# Substitutions in a nanobody against a DUF7768 domain-containing protein

The target is a DUF7768 domain-containing protein from the Terrabacteria group.

Target sequence: MTTTATLDYGIPRLNEKGYRDPTAYKALKLVQQAEFGHRPLTYICSPYSGDIEANTKTAQDLSAYAVQCRKIPLAPHLLFPQFMNDGDVWERELAMHFNRVLLSKCEAMWVYTPRVSKGMRLEIEWAHQLDIPISYFDHNFEEVCLDD

Starting nanobody, numbered sequentially along the chain: QVQLQESGGGLVMTGGSLRLSCAVSGRTLSNYPMAWFRQAPGKEREFVSGMDWDGSSTYSADSVKDRFTISRDKTKNTVYLQMNSLKPEDTAVYYCAAALVKYFSHYSLPKMYAYWGQGTQVTVSS

Co-folded model of the target and the binder:
Amino acid sequence: MTTTATLDYGIPRLNEKGYRDPTAYKALKLVQQAEFGHRPLTYICSPYSGDIEANTKTAQDLSAYAVQCRKIPLAPHLLFPQFMNDGDVWERELAMHFNRVLLSKCEAMWVYTPRVSKGMRLEIEWAHQLDIPISYFDHNFEEVCLDD
Amino acid sequence: QVQLQESGGGLVMTGGSLRLSCAVSGRTLSNYPMAWFRQAPGKEREFVSGMDWDGSSTYSADSVKDRFTISRDKTKNTVYLQMNSLKPEDTAVYYCAAALVKYFSHYSLPKMYAYWGQGTQVTVSS
Repeated sequence: MTTTATLDYGIPRLNEKGYRDPTAYKALKLVQQAEFGHRPLTYICSPYSGDIEANTKTAQDLSAYAVQCRKIPLAPHLLFPQFMNDGDVWERELAMHFNRVLLSKCEAMWVYTPRVSKGMRLEIEWAHQLDIPISYFDHNFEEVCLDD
Repeated sequence: QVQLQESGGGLVMTGGSLRLSCAVSGRTLSNYPMAWFRQAPGKEREFVSGMDWDGSSTYSADSVKDRFTISRDKTKNTVYLQMNSLKPEDTAVYYCAAALVKYFSHYSLPKMYAYWGQGTQVTVSS
């Protein structure tokens, strides 16, 4: 990855004539923040293995719901399986390491409760260790309270 | 700010027809999934009919399949529900709903829709 995320909310630091304009940059940044606000990076914890097609649709839809709730969804199991082999022990362990690193950058975790896999239990345990607040959702995407 | 306003409800005899309209104001939603839901007294809100973001695919609950048709007029930013062969069981408040996100699979799940109208009453008498 380059440092292209450094466009700081997509606002250029140079004006149309190629000079730095910190006053304009700061003003445009304030306008963007007022329009979109801060949105918490939110780890999507839901099943993948088994019925991969159905589980992928669930992860996609829970992520879409997170957007509606003004979150930034992060669902690594929608990304890594596109180019990493979940059936290879080493690649699976590497992807789990990626998941833990990505989770450590999140402000929240959302868990799909109707099916909680062994991998999801590990991610939930990581969230507790990282002191990341967890929300639990049923099959209708209604938030539920769990005794844990 | 997005607002949805339903119209076209009313009293109709069994076997009759109605056409519901949903006018969208604020943002243009011609490129987002749209759906109709209904809620009868004492029952949960249920999916009636919906369409994909580009209108290429439509979906209907089994109970209204072949009787209700969802359609869209992009130039008027309006979604319609044509209801034919109405039955007393179709009596409900009908809600228009719009998604904020273009792509999702659970089209019958109310949580997938970010914007909702106030509803319009449809009453089918025998």

Every structure and binding effect described here comes from computation, not from measurement.

## L109Y

What happens when the binder's L109, in CDR3, becomes tyrosine?

L109Y is predicted to weaken binding. The leucine rests against the target's N140 and F141, in a loop. The variant with the larger, aromatic tyrosine cannot be placed reliably on the target, so its contacts offer no explanation. The starting design remains the incumbent.

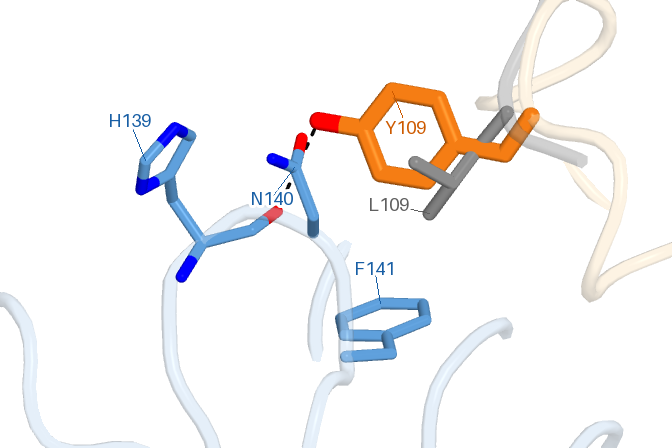
L109Y near the target's H139, N140 and F141, with the old side chain gray, the new one orange and target residues blue. Dashes in these pictures mark polar contacts in a single prediction; the text goes by what most predictions agree on, which may be fewer bonds.

## H106R

How does arginine compare with histidine at CDR3 position 106?

Predicted affinity rises with H106R, which joins the incumbent. Histidine packs against the target's K57 and D61 and hydrogen-bonds to D61 through side chain and backbone. Arginine keeps the backbone bond, forms a salt bridge with D61, hydrogen-bonds to the target's T58 and Y112, and lies against D61 and F141. Its length and positive charge probably suit this acidic spot.

Elsewhere, the binder's R27 gains a salt bridge to the target's E35, and the backbones of the binder's L100 and M112 bond to the target's Q68.

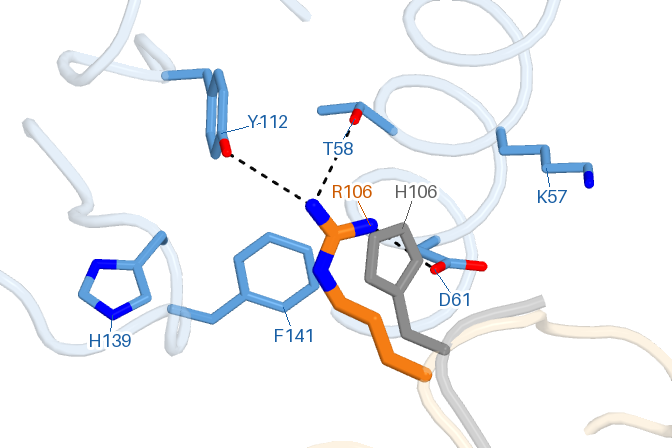
H106R with the target's K57, T58, D61, Y112, H139 and F141.

## L100S and K111L

What follows from pairing L100S with K111L in CDR3?

The pair is predicted to diminish binding and is dropped. L100 packs against the target's Q68 and bonds to it through the backbone, whereas the small serine only grazes it. Leucine at 111 keeps lysine's packing on the target's Y65, F141 and E142 and its backbone bond to Q68, but cannot form the salt bridge to E142. The binder's L109 also leaves F141. Either substitution could be responsible.

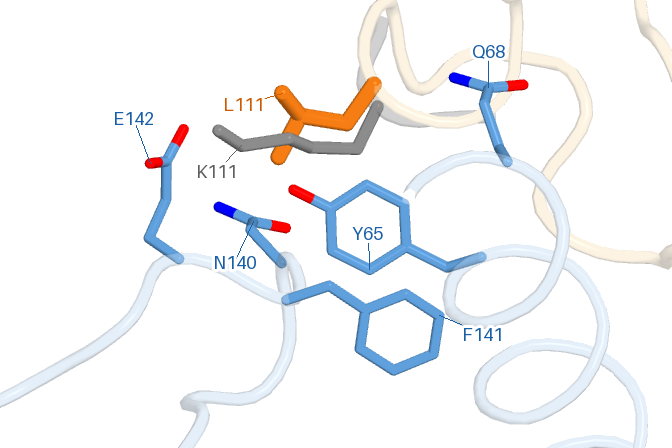
K111L with the target's Y65, Q68, N140, F141 and E142.

## L109G and A114T

What is the effect of L109G together with A114T, both in CDR3?

Predicted binding is reduced, and the incumbent stays. Glycine has no side chain to replace leucine's packing on the target's N140 and F141, while threonine sits against the target's Q68 as alanine does. The binder's L100 also loses its hold on Q68. The missing leucine is a plausible cause, though this trial cannot separate the substitutions.

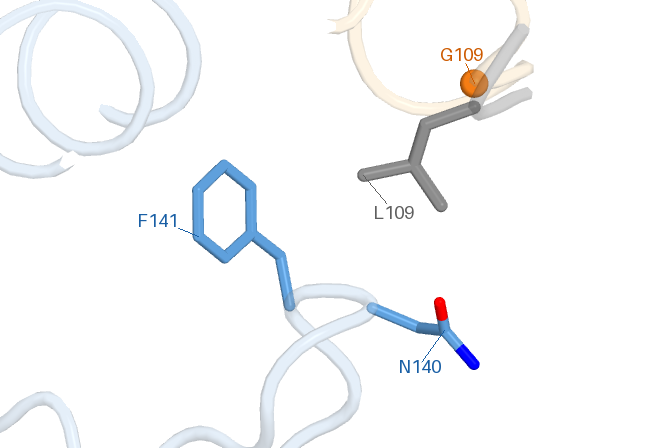
L109G beside the target's N140 and F141.

## F104W

What does a larger aromatic ring do at CDR3 position 104?

F104W is predicted to be harmful and is not kept. Phenylalanine and tryptophan both merely brush the target's D61. The binder's L100 gains packing on the target's V67, but the R27 salt bridge and the backbone bonds from L100 and M112 to Q68 disappear. The extra bulk may shift how the loop sits.

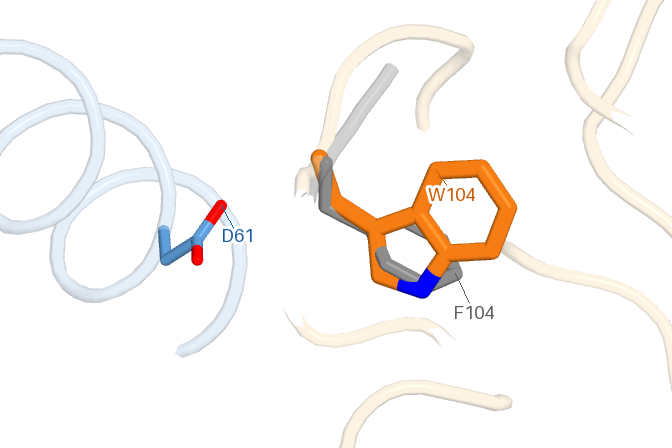
F104W near the target's D61.

## Y113N

How does the binder respond to Y113N in CDR3?

Predicted affinity falls sharply, so the incumbent stands. Tyrosine makes only a glancing contact with the target's Q68, yet the asparagine variant has no dependable modelled pose. So light a contact does not explain the loss. The ring may instead support the shape of CDR3.

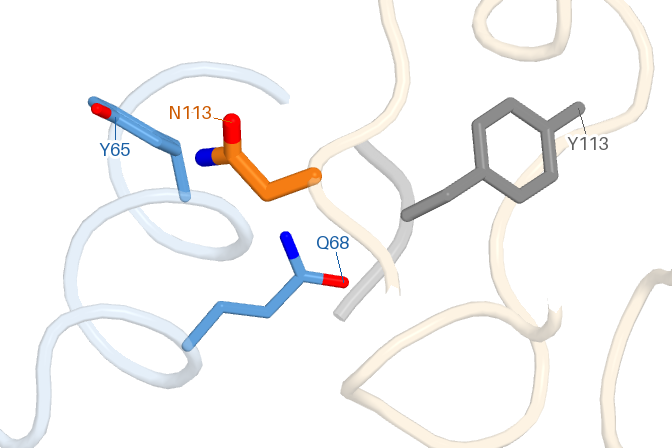
Y113N, laid onto the earlier design's pose, with the target's Y65 and Q68.

## L100E and L109Y

What comes of combining L100E with L109Y?

Predicted binding is essentially unchanged, and the incumbent is retained. Glutamate gives up leucine's packing and backbone bond at the target's Q68, and the binder's R27 loses its salt bridge. Tyrosine leaves the target's F141 but stays against N140 and hydrogen-bonds to the backbone of H139, which may offset the losses. Tyrosine can therefore be accommodated at 109, in a design that differs from the first trial's at both 100 and 106.

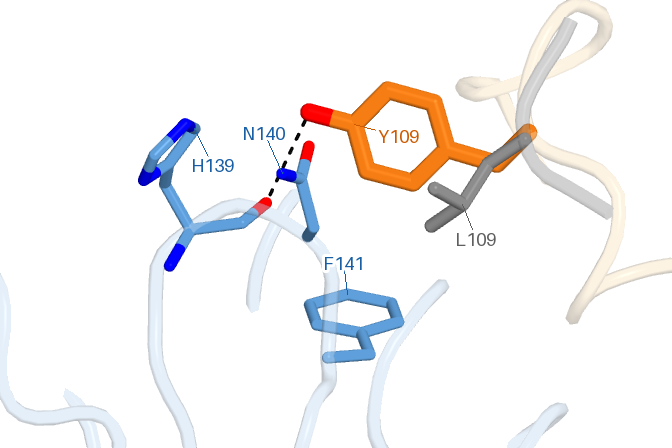
L109Y with the target's H139, N140 and F141.

## S105R and L109I

How do the CDR3 substitutions S105R and L109I fare together?

They are predicted to weaken binding greatly, and neither is carried forward. In the incumbent, S105 hydrogen-bonds to the target's D61 through side chain and backbone, and L109 lies against N140 and F141. The variant's placement is too uncertain to show whether the long arginine, the differently branched isoleucine or both are at fault.

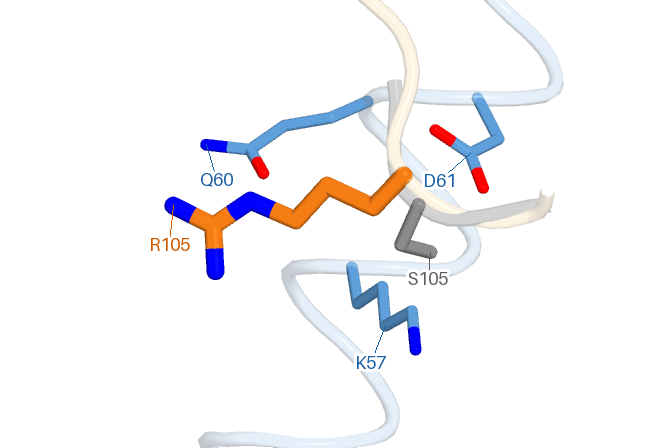
S105R with the target's K57, Q60 and D61.

## S105K

What about S105K on its own?

This substitution is predicted to diminish binding, leaving the incumbent in place. Lysine keeps the backbone bond to the target's D61 and packs against the target's K57, but loses serine's side-chain bond and forms no salt bridge in return. The lost bond probably matters, and a positive charge beside K57 may add a cost.

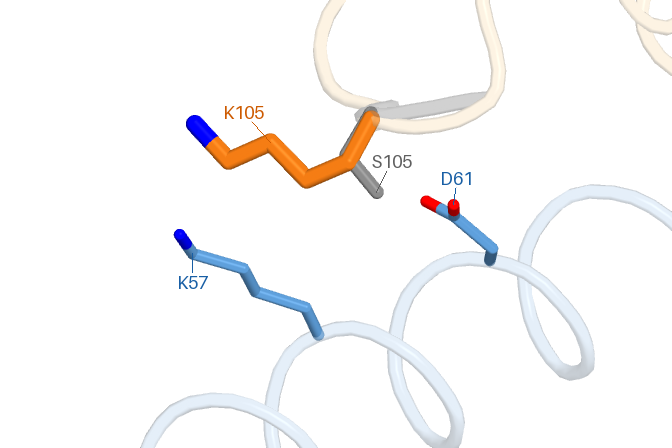
S105K beside the target's K57 and D61.

## R27H and K111L

What results when R27H in CDR1 accompanies K111L?

Predicted affinity falls, and both are set aside. Histidine does not sustain arginine's salt bridge to the target's E35. Leucine at 111 retains the packing on Y65 and the backbone bond to Q68, but loses F141 and E142, salt bridge included. The binder's L100 and L109 lose contacts too. Both trials with K111L suggest that lysine's charge is useful, though neither tests it alone.

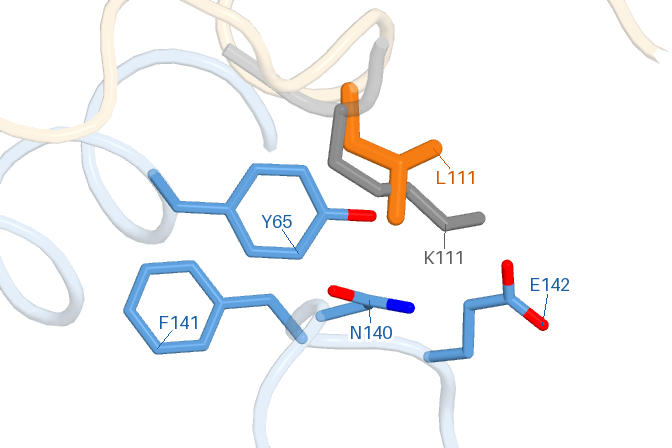
K111L with the target's Y65, N140, F141 and E142.

## S105G

What if S105G removes the side chain altogether?

Predicted binding is reduced, so serine stays. Glycine keeps the backbone bond to the target's D61 but has no hydroxyl to offer, and the binder's R27 loses its salt bridge. As with lysine, the result suggests that a side-chain hydrogen bond to D61 is valuable here.

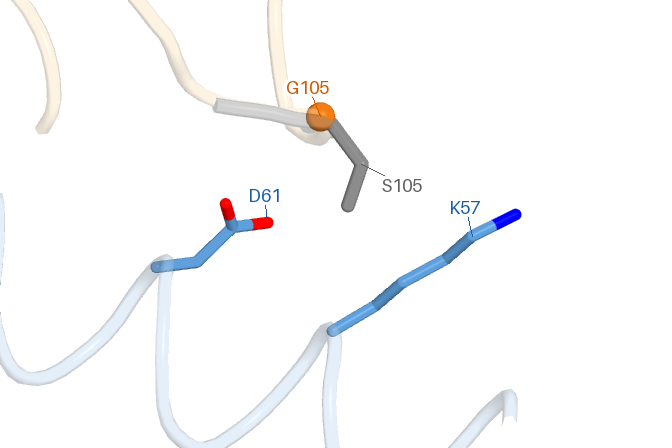
S105G beside the target's K57 and D61.

## L100I and S105N

How does the design fare with L100I and S105N?

The pair is predicted to strengthen binding and enters the incumbent. Isoleucine still packs against the target's Q68, though without leucine's backbone bond. Asparagine preserves serine's bonds to D61, adds hydrogen bonds to the target's Q60 and K57 backbone, and packs against K57 and D61.

An amide can both donate and accept hydrogen bonds, which plausibly suits this polar stretch of helix, although the trial does not isolate its contribution. The predicted gain comes even as the binder's R106 loses its D61 salt bridge and its contacts with T58 and F141.

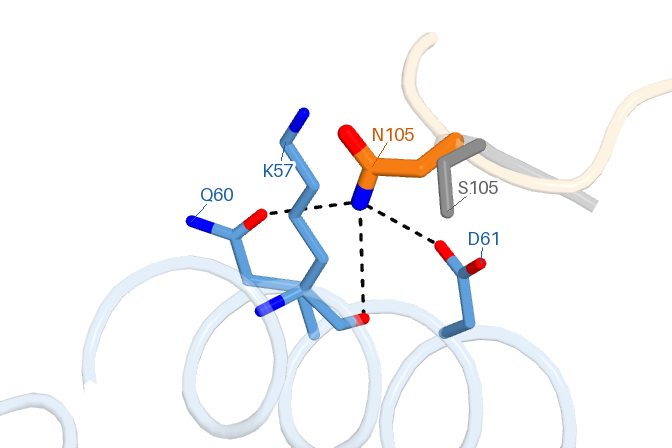
S105N with the target's K57, Q60 and D61.

## F104N and K111T

What do F104N and K111T do in combination?

They are predicted to be very harmful and are discarded. Asparagine at 104, like phenylalanine, hardly meets the target's D61. Threonine at 111 keeps the backbone bond to Q68 and adds a bond to the N140 backbone, but loses lysine's packing on Y65, F141 and E142 and its salt bridge. The binder's L109 leaves F141, while R106 regains some contacts. The shorter, uncharged side chain at 111 may explain the drop, as may losing the ring at 104.

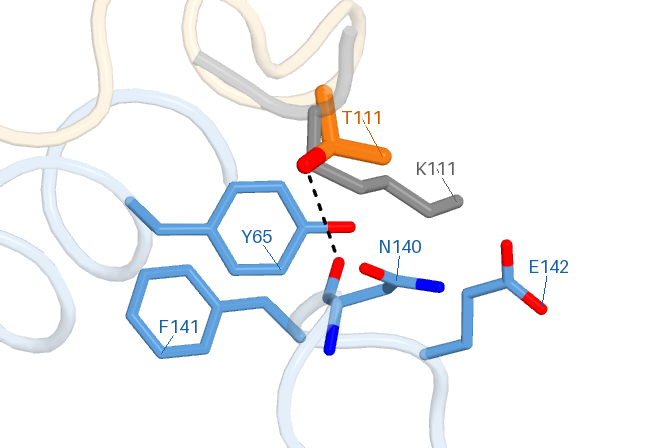
K111T with the target's Y65, N140, F141 and E142.

## D52N and S57K

What changes with D52N and S57K in the binder's CDR2?

Predicted binding is improved, and the incumbent takes both. Neither position has a lasting contact with the target before or after, so contacts do not explain the result. Together they make the binder more positive, which might help against a target with many acidic residues.

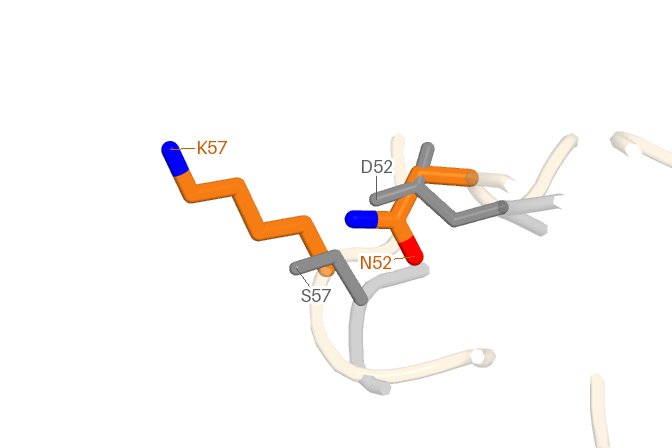
The binder's D52N and S57K, with no target residue close enough to be drawn.

## K102R

What does exchanging lysine for arginine do at CDR3 position 102?

K102R is predicted to boost binding and is carried forward. Both side chains are positive and neither engages the target steadily, while the binder's M112 loses its backbone bond to the target's Q68. The contacts leave this gain unexplained.

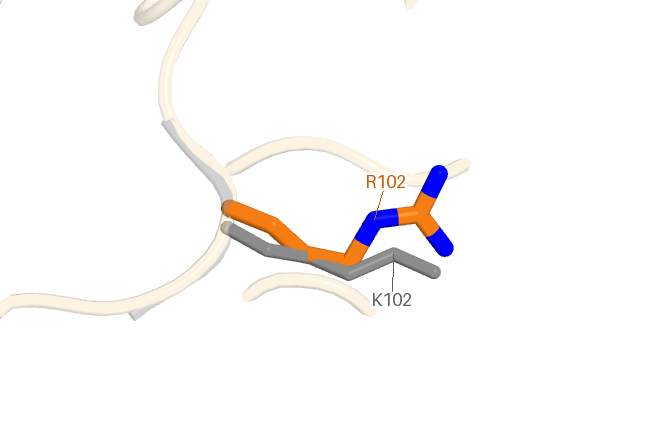
The binder's K102R, with no target residue close enough to be drawn.

## I100V and L109K

What is the outcome of I100V with L109K?

Predicted affinity falls steeply, and the incumbent holds. The shorter valine loses contact with the target's Q68. Lysine hydrogen-bonds to the target's N140 but gives up leucine's packing on N140 and F141. Lost packing at either position could be the cause, and the return of the salt bridge from the binder's R106 to D61 does not compensate.

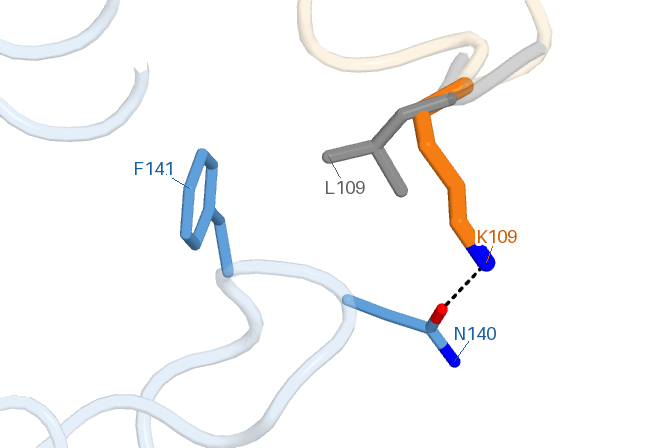
L109K beside the target's N140 and F141.

## The final design

Which design is best overall?

The last incumbent carries D52N, S57K, L100I, K102R, S105N and H106R. It is predicted to bind far more strongly than the starting nanobody, and its interface is modelled with confidence.

Final sequence: QVQLQESGGGLVMTGGSLRLSCAVSGRTLSNYPMAWFRQAPGKEREFVSGMNWDGSKTYSADSVKDRFTISRDKTKNTVYLQMNSLKPEDTAVYYCAAAIVRYFNRYSLPKMYAYWGQGTQVTVSS

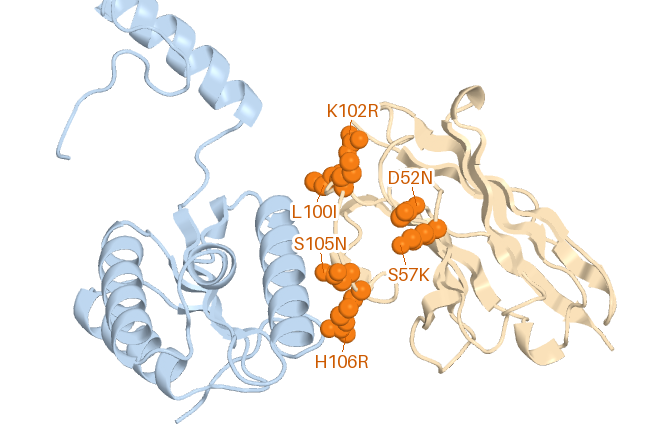
The whole final complex, with the target pale blue, the binder pale orange and side chains that differ from the start as orange spheres.

What does this target want from a binder?

The predictions favor a CDR3 that spans the target's helical residues from K57 to Q68 and its loop from H139 to E142. Binder position 105 suits a short hydrogen-bonding side chain, with asparagine reaching the target's K57, Q60 and D61. At 106, arginine is favored over histidine. In the final design it bonds to D61 through its backbone and also to H139 and N140, without the earlier salt bridge.

Nonpolar side chains supply much of the packing: the binder's I100 and A114 on Q68, V101 on A64 and V67, L109 on N140 and F141, and M112 on D61 and F141. Position 111 appears to want lysine, long enough to lie along Y65 and F141 and charged to pair with E142. Away from the interface, the predictions favor the binder's R102 and its N52 and K57 pair, for uncertain reasons.

They disfavor glycine or lysine at 105, tryptophan at 104 and especially asparagine at 113, though 104 and 113 scarcely meet the target. Replacing K111, shrinking position 100 and putting glycine, isoleucine or lysine at 109 also look unfavorable, but that evidence comes only from paired substitutions.